Redesigning a nanobody against a bacterial biotin carboxyl carrier protein

The target is the biotin carboxyl carrier protein subunit of acetyl-CoA carboxylase from Bacteroidota, or possibly one domain of it. The site is a patch of strands and loops where acidic, basic and hydrophobic side chains lie close together.

Target sequence: MKKKENKLEKLNINYSEYTTRLSSKFKERVSYKPVDKTRLMSFIPGTIIEILIAEGDKVCKGDEILVLEAMKMKNRIKSPVEGLVKSINVELNEKVPKGKVLIEIDLEA

Starting nanobody: DVQLQASGGGSVQAGGSLRLSCVASQNIESFYAMGWYRQVPGSQRERVALISRTTTSYAGSVEGRFTISRDNAKNSIYLQMNNLKPEDSAVYYCRAVAGTAYWGQGTQVTVSS

Here is the predicted structure of the unmutated complex.
């Protein structure tokens, strides 16, 4: 049972978030995880230095919601979707690891 | 207990200007952020402008026309609204955040064409 050719893996490297089209034997490859825009996770470790929202707030796409400081850079985290702030899973001055769910947004408004 | 008093609304012609004011009952440096929201009947409140220690931001629909500012000595924030359009007509609310949200009563802005 031989692996398929490098073409699939090369495509996956170049366009990994966009393509699954090459093989019906692709099921062994568990798959990419779709981006869940309702659960905002940190991309890097850092410190929460500002929280600009409260639970129950209406937010629009692009609204600033948090400021995460990493390596002396202030990263303004923006909402990727319109919705209501369901939960805020961090506190001011909390140090967070990569992948921490910071904010959950309810699309049902 | 936090109280926010918004004022400065009114009626203007399209292209006109208004300045909203919001006075807090306590030192506004204690808030994480303050801002202005607006609501048209039948819709939820939406963020218009926000100011914090590190951030000043605006809704895309008002950027370049509205300016938020803060005067710590007067425990106040302001919204200078220039080049007003009929779609800016709404009730405008002052808001502050410190762990929870605090809201003022609204001030009506009406822009006629």
């Amino acid at each position: 049972m031989k692996k398929k050719e490098n073409k699939l893996e090369k495509l996956n490297i170049n366009y990994s978030e966009y393509t699954t089209r090459l093989s019906s034997k692709f099921k062994e490859r568990v798959s990419y995880k779709p981006v869940d825009k309702t659960r905002l996770m940190s991309f890097i470790p850092g410190t929460i230095i500002e929280i600009l929202i409260a639970e129950g707030d209406k937010v629009c796409k692009g609204d600033e919601i948090l400021v995460l400081e990493a390596m002396k850079m202030k990263n303004r985290i923006k909402s990727p979707v319109e919705g209501l702030v369901k939960s805020i899973n961090v506190e001011l001055n909390e140090k967070v690891p990569k992948g921490k769910v910071l904010i959950e947004i309810d699309l049902e408004a | 207990d936090v109280q926010l008093q918004a004022s400065g609304g009114g009626s203007v012609q399209a292209g006109g200007s208004l300045r909203l004011s919001c006075v807090a009952s306590q030192n506004i440096e204690s808030f994480y952020a303050m801002g202005w929201y607006r609501q048209v009947p039948g819709s939820q409140r939406e963020r218009v402008a926000l100011i914090s220690r590190t951030t000043t931001s605006y809704a895309g629909s008002v950027e370049g026309r509205f300016t938020i500012s803060r005067d710590n000595a007067k425990n106040s924030i302001y919204l200078q609204m220039n080049n007003l359009k009929p779609e800016d007509s709404a009730v405008y609310y002052c808001r502050a955040v410190a762990g929870t949200a605090y809201w003022g009563q609204g001030t009506q802005v009406t822009v006629s064409s």

All structures and outcomes here are computed rather than measured, with changes in binding reflecting how a prediction model scores each interface. Residues are numbered sequentially along each chain, not by an antibody scheme. Each design is made from and compared with the working design, the best so far, and its mutations carry forward only if it ranks higher.

What happens with T55Q, which puts a longer polar side chain where the binder's Thr55, in CDR2, rests against target Arg76? The design ranks lower, so threonine stays. The model cannot place this variant confidently, which leaves no dependable contacts to explain the drop.

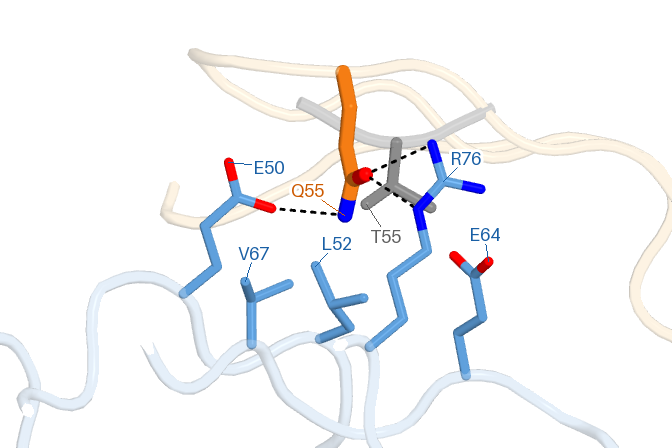
T55Q is shown with the old side chain in gray, the new one in orange, and target Glu50, Leu52, Glu64, Val67 and Arg76 in blue. Here and below, any dashes link polar atoms that lie close in one sampled model; the text follows the consensus of the predictions, so the two can differ.

How does the binder respond to T54R, R95T and T100R together? Its Thr54 in CDR2 hydrogen bonds to target Glu50 and touches target Lys74, while in CDR3, Arg95 forms a salt bridge with target Asp57 and Thr100 grazes target Ala54. Predicted affinity is far lower. No reliable pose emerges. Threonine cannot reproduce the salt bridge, a plausible cost, but the mutations cannot be separated.

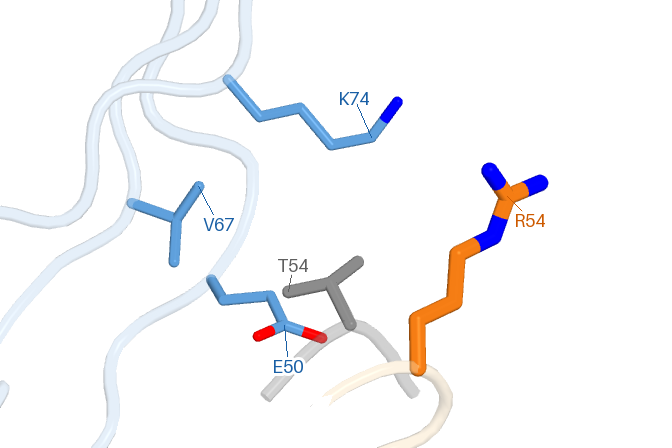
T54R, overlaid on the earlier pose, is shown near target Glu50, Val67 and Lys74.

What about A33I, S52A and T54S, given that Ala33 in CDR1 contacts target Leu52, and Ser52 and Thr54 in CDR2 hydrogen bond to target Glu50? This design is predicted to bind far worse. Its placement is uncertain. Alanine lacks serine's hydroxyl, which may leave the target glutamate less well paired, though the other mutations could also contribute.

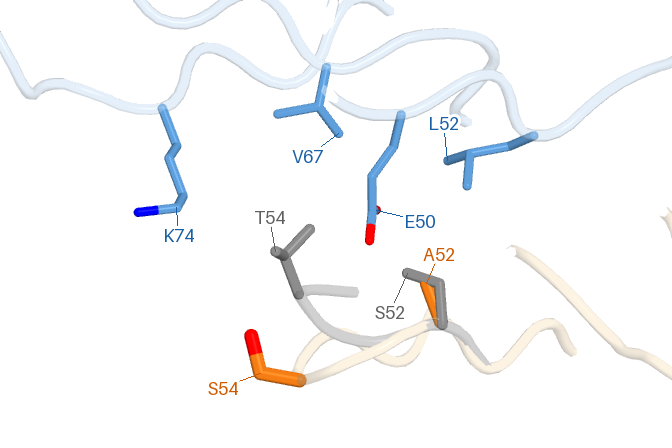
T54S and S52A, overlaid on the earlier pose, appear with target Glu50, Leu52, Val67 and Lys74.

Where do R53K, R95G and A101I lead? The binder's Arg53 in CDR2 bonds to target Glu50 through its backbone, its Arg95 pairs with target Asp57, and Ala101 in CDR3 lightly brushes target Ala54 and Asp57. The result ranks far lower, and the model settles on no clear pose. Lysine retains the backbone group and the charge, so the missing salt bridge seems a likelier cause, although it is not isolated.

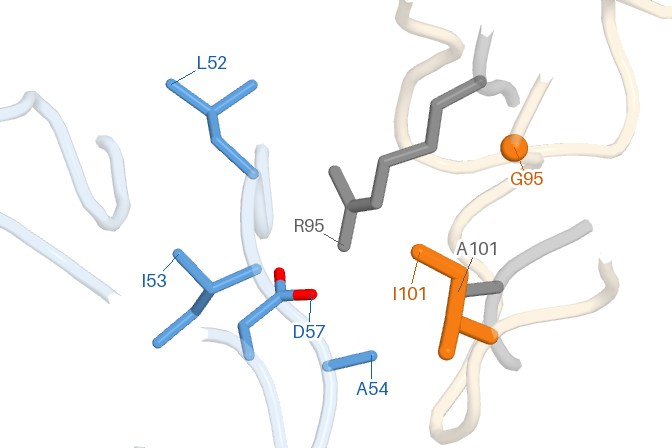
A101I and R95G are shown beside target Leu52, Ile53, Ala54 and Asp57.

What does A33V do alone, enlarging the CDR1 methyl group that meets target Leu52? It is inferior by the score. The modelled complex is too uncertain to show why, but valine branches right beside the backbone and may fit awkwardly here.

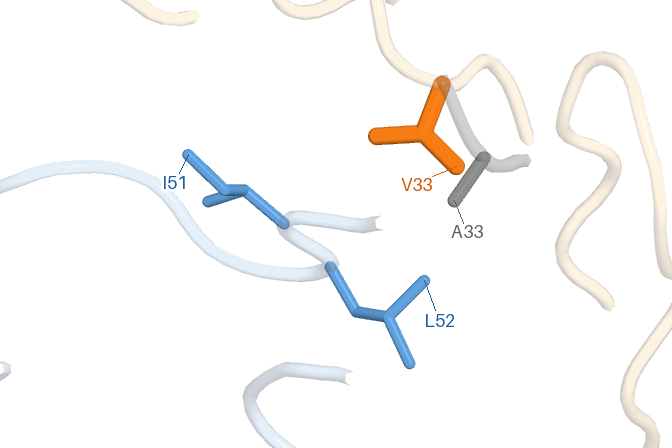
A33V is shown near target Ile51 and Leu52.

How does T55W fare, with a large aromatic ring replacing the binder threonine next to target Arg76? It ranks far lower. There is no trustworthy pose to inspect, so it is only a guess that the rigid ring is too bulky for this spot.

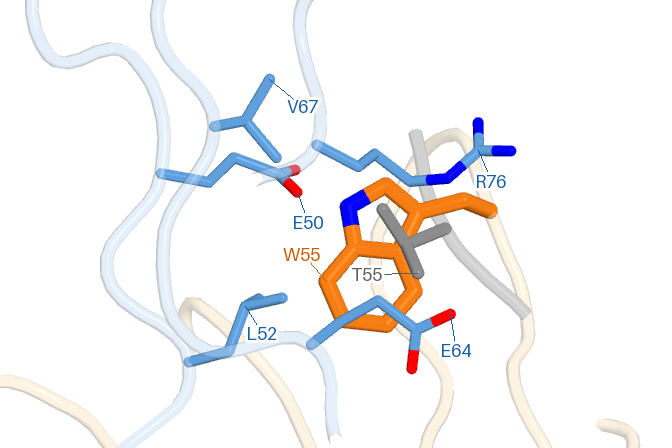
T55W, overlaid on the earlier pose, appears with target Leu52, Glu64 and Arg76.

And T55L, which gives that same neighbor of target Arg76 a medium-sized aliphatic side chain? Predicted affinity is higher, and this becomes the working design. The binder's Leu55 keeps the arginine contact and also reaches target Glu64. Both charged residues have hydrocarbon stems, and leucine probably covers them better than short threonine, polar glutamine or bulky tryptophan.

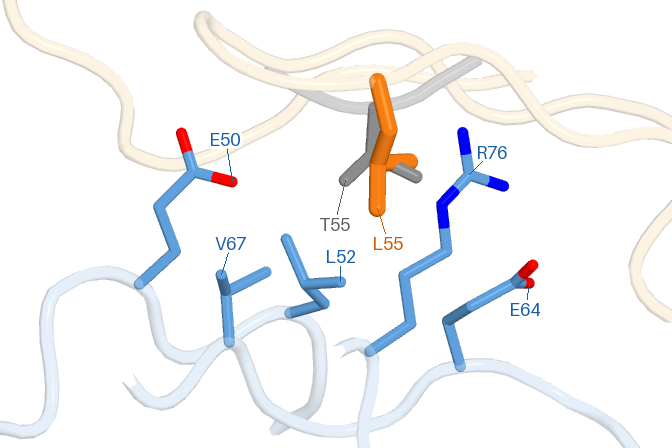
T55L is shown among target Leu52, Glu64, Val67 and Arg76.

What follows from S52T, which adds a methyl group to the CDR2 serine that hydrogen bonds to target Glu50? The design is predicted to bind far worse. Threonine keeps the bond and presses against the glutamate, but other contacts disappear: the backbone bond from binder Arg53 to target Glu50, the contact of binder Thr54 with target Lys74, and a salt bridge from framework Arg47 to target Glu64. The extra methyl may shift how the loop sits.

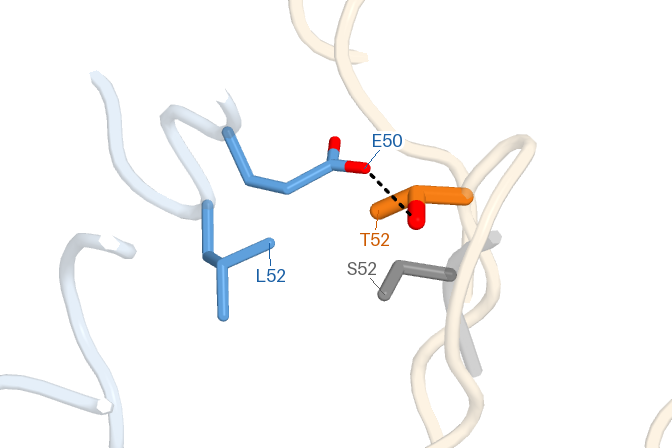
S52T is shown beside target Glu50 and Leu52.

What is the effect of T56I, at a CDR2 threonine that only skims target Arg76? The ranking is about the same, and the mutation is not kept. Isoleucine makes equally faint contact, suggesting that this position lies at the margin of the interface.

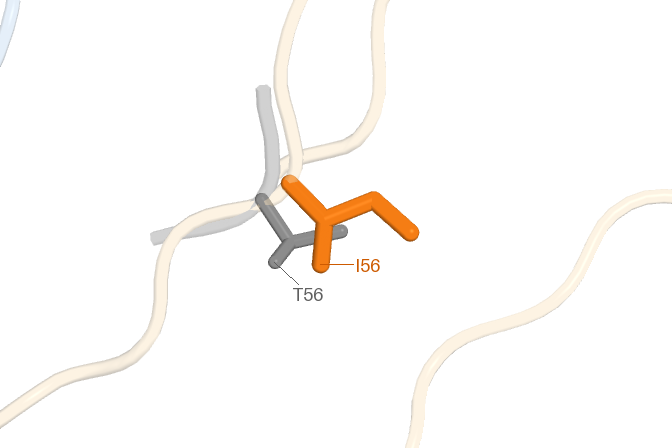
T56I is shown with no target residue close enough to be drawn.

What comes of L55S, which puts a small polar side chain where the binder's leucine lies against target Glu64 and Arg76? Predicted affinity is far lower, so leucine remains. The model is unsure where this variant sits. Serine is probably too short and polar to cover the two hydrocarbon stems, in keeping with the other substitutions here.

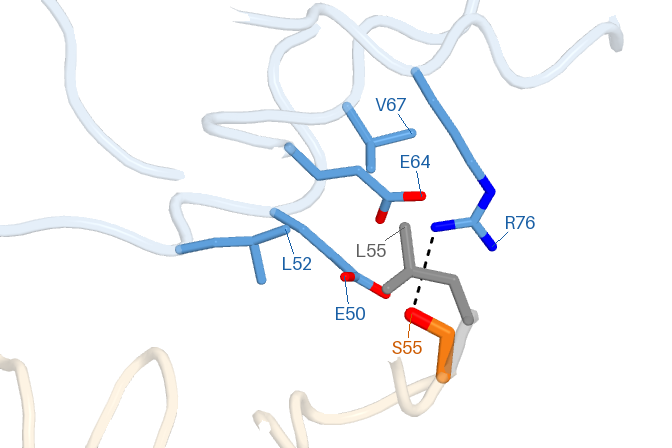
L55S is shown with target Leu52, Glu64, Val67 and Arg76.

How do S52T, R53E and T56W behave together, when binder Ser52 and the backbone of binder Arg53 bond to target Glu50, and binder Thr56 hardly reaches target Arg76? The combination is far inferior by the score and has no dependable pose. S52T is already costly alone and could account for this, though a new negative charge near the target glutamate might add to it.

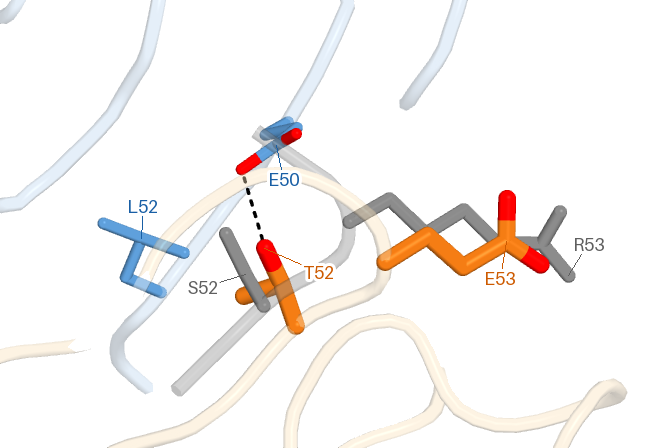
S52T and R53E appear beside target Glu50 and Leu52.

What does T54E bring, placing an acid where the binder's Thr54 hydrogen bonds to target Glu50 and touches target Lys74? Predicted affinity is essentially unchanged, and threonine stays. The new glutamate keeps the backbone bond, reaches target Ile49 and forms a salt bridge with target Lys74. It also gives up the side-chain hydrogen bond and brings its negative charge close to that of target Glu50, so gains and losses may cancel.

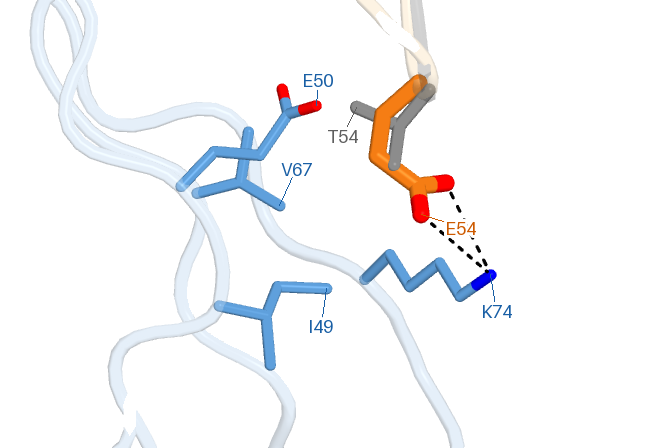
T54E is shown among target Ile49, Glu50, Val67 and Lys74.

How about Y32E, which exchanges a CDR1 tyrosine resting on target Ile51 and Leu92 for a glutamate? The design is predicted to bind better, and Glu32 joins Leu55 in the working design. The glutamate touches only target Leu92. Since the position loses a partner and gains none, the contacts do not explain the improvement.

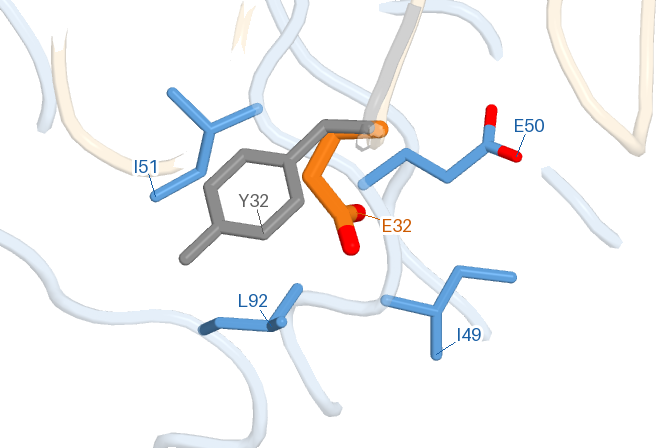
Y32E is shown near target Ile49, Glu50, Ile51 and Leu92.

Where do L50V, T56R and R95V take the binder? Its Leu50 in CDR2 meets target Leu52, its Thr56 grazes target Arg76, and its Arg95 both pairs with target Asp57 and bonds to the backbone of target Leu52. The variant ranks far lower and cannot be placed reliably. Valine can make neither of arginine's polar interactions. Each design lacking Arg95 has fallen sharply, which suggests that it matters, although other mutations always accompany its loss.

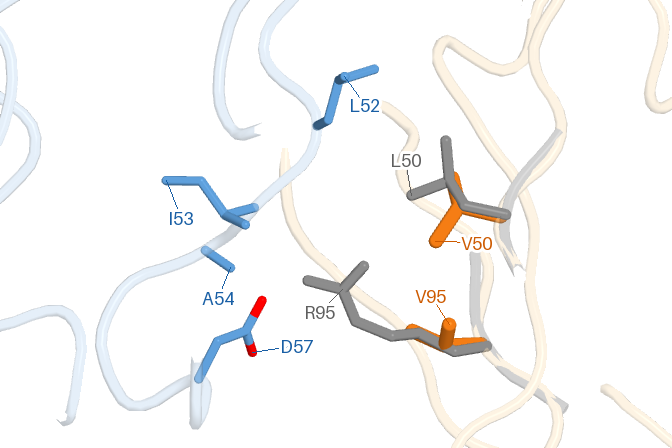
R95V and L50V, overlaid on the earlier pose, appear with target Leu52, Ile53, Ala54 and Asp57.

What does S52T do now that the binder carries Glu32, with its Ser52 still bonded to target Glu50? Once again, predicted affinity is far lower, this time without a credible pose. Getting the same outcome in both backgrounds suggests that a hydroxyl is not enough, and that serine's small size also counts.

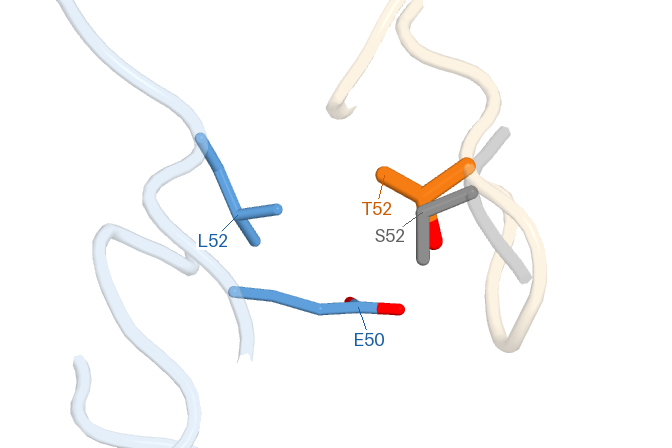
S52T is shown next to target Glu50 and Leu52.

How does a design with T54N, L55Q and V97I compare? Beforehand, binder Thr54 bonds to target Glu50 and touches target Lys74, binder Leu55 leans on target Arg76, and Val97 in CDR3 meets target Leu52. The design is far inferior by the score. Asparagine keeps the bonds to target Glu50 but leaves the lysine, glutamine hydrogen bonds to target Glu50, Glu64 and Arg76, and isoleucine adds contact with target Ile53. Framework Arg47 trades its contact with target Asp63 and its salt bridge with target Glu64 for a bond to the backbone of target Leu52, a residue that binder Ala33 no longer touches. The new hydrogen bonds may do little more than replace bonds to water, and so fail to offset the losses, but no single mutation can be blamed.

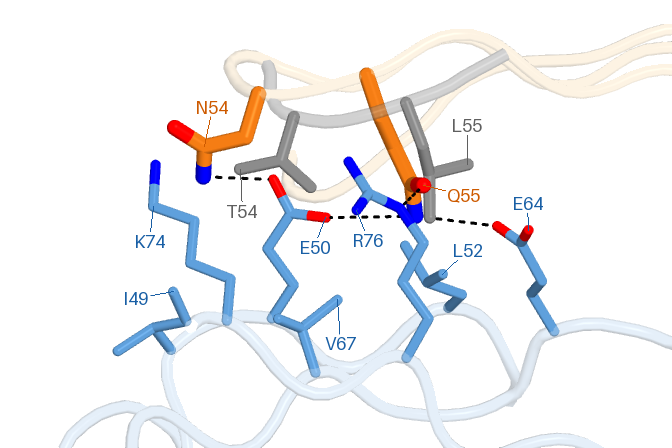
T54N and L55Q are shown with target Glu50, Leu52, Glu64, Lys74 and Arg76.

What results from E32K, T54L and A101G? Binder Glu32 touches target Leu92, binder Thr54 engages target Glu50 and Lys74, and binder Ala101 just reaches target Ala54 and Asp57. The design ranks lower. Lysine still meets target Leu92, and glycine only skims target Ala54. Leucine adds contacts with target Ile49 and Val67 but lacks threonine's side-chain bond to target Glu50. Elsewhere, framework Gln44 leaves target Lys58, and binder Arg95 loses its bond to the backbone of target Leu52. The missing bonds or the reversed charge could each play a part.

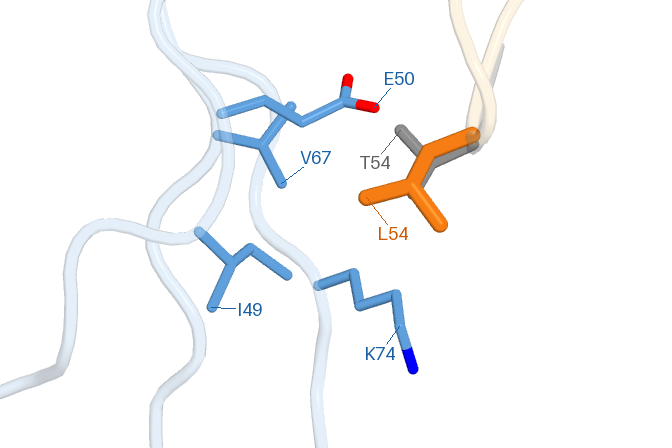
T54L is shown near target Ile49, Glu50, Val67 and Lys74.

What happens with A33F, V97F and A101S, when binder Ala33 and Val97 both touch target Leu52, and binder Ala101 brushes target Ala54 and Asp57? The result is superior by the score and becomes the working design. Binder Phe33 rests on target Leu52, binder Phe97 meets target Ala54 instead, and the new serine has no consistent partner. Binder Leu55 now reaches target Leu52, and Ser57 in CDR2 settles against target Glu64. Framework Arg47 again exchanges its target Asp63 contact and Glu64 salt bridge for a bond to the backbone of target Leu52, while framework Gln44 leaves target Lys58. The rings may cover this hydrophobic patch better, though no mutation is isolated. If so, the trouble with valine at binder position 33 is more likely its branching than its size.

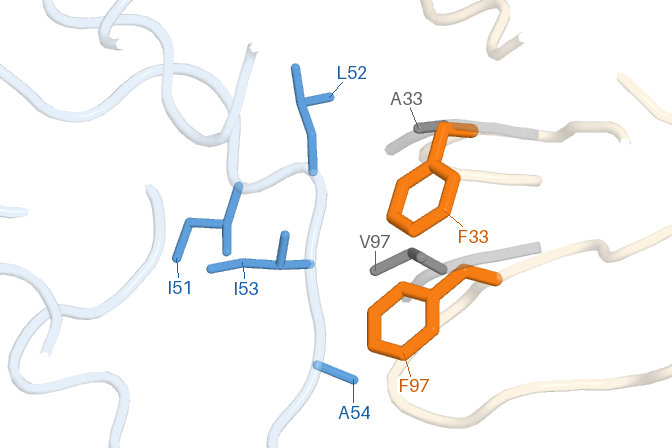
A33F and V97F are shown with target Ile51, Leu52, Ile53 and Ala54.

This last design is the best overall. It carries Y32E, A33F, T55L, V97F and A101S, ranks far higher than the starting nanobody, and has a confidently predicted interface.

Final nanobody: DVQLQASGGGSVQAGGSLRLSCVASQNIESFEFMGWYRQVPGSQRERVALISRTLTSYAGSVEGRFTISRDNAKNSIYLQMNNLKPEDSAVYYCRAFAGTSYWGQGTQVTVSS

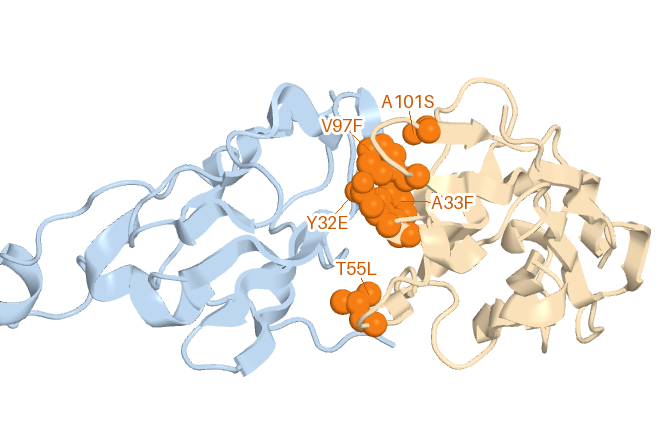
The whole final complex is shown with the target in pale blue, the binder in pale orange, and the side chains that differ from the start as orange spheres.

The predictions favor a binder that surrounds target Leu52 with hydrophobic side chains, here Phe33, Leu50 and Leu55, with Phe97 extending the cover to target Ala54. The evidence is clearest at binder position 55, which also touches target Arg76 and where leucine outranks threonine, serine, glutamine and tryptophan. The phenylalanines are supported only as a set with Ser101.

Around that patch, the predictions favor keeping polar partners for the target's acids. Binder Ser52, Thr54 and the backbone of Arg53 hold target Glu50, binder Ser57 bonds to target Glu64, and binder Arg95 pairs with target Asp57. The framework also takes part, with Arg47 bonding to the target backbone, Glu46 pairing with target Lys58 and Gln44 touching target Leu84. Glutamate is preferred to tyrosine at binder position 32, for reasons the contacts leave open.

The changes to avoid in the binder, by these predictions, are threonine at 52, valine at 33, polar or very bulky side chains at 55, and probably any loss of Arg95. Glutamate at 54 and isoleucine at 56 are tolerated but bring no predicted gain.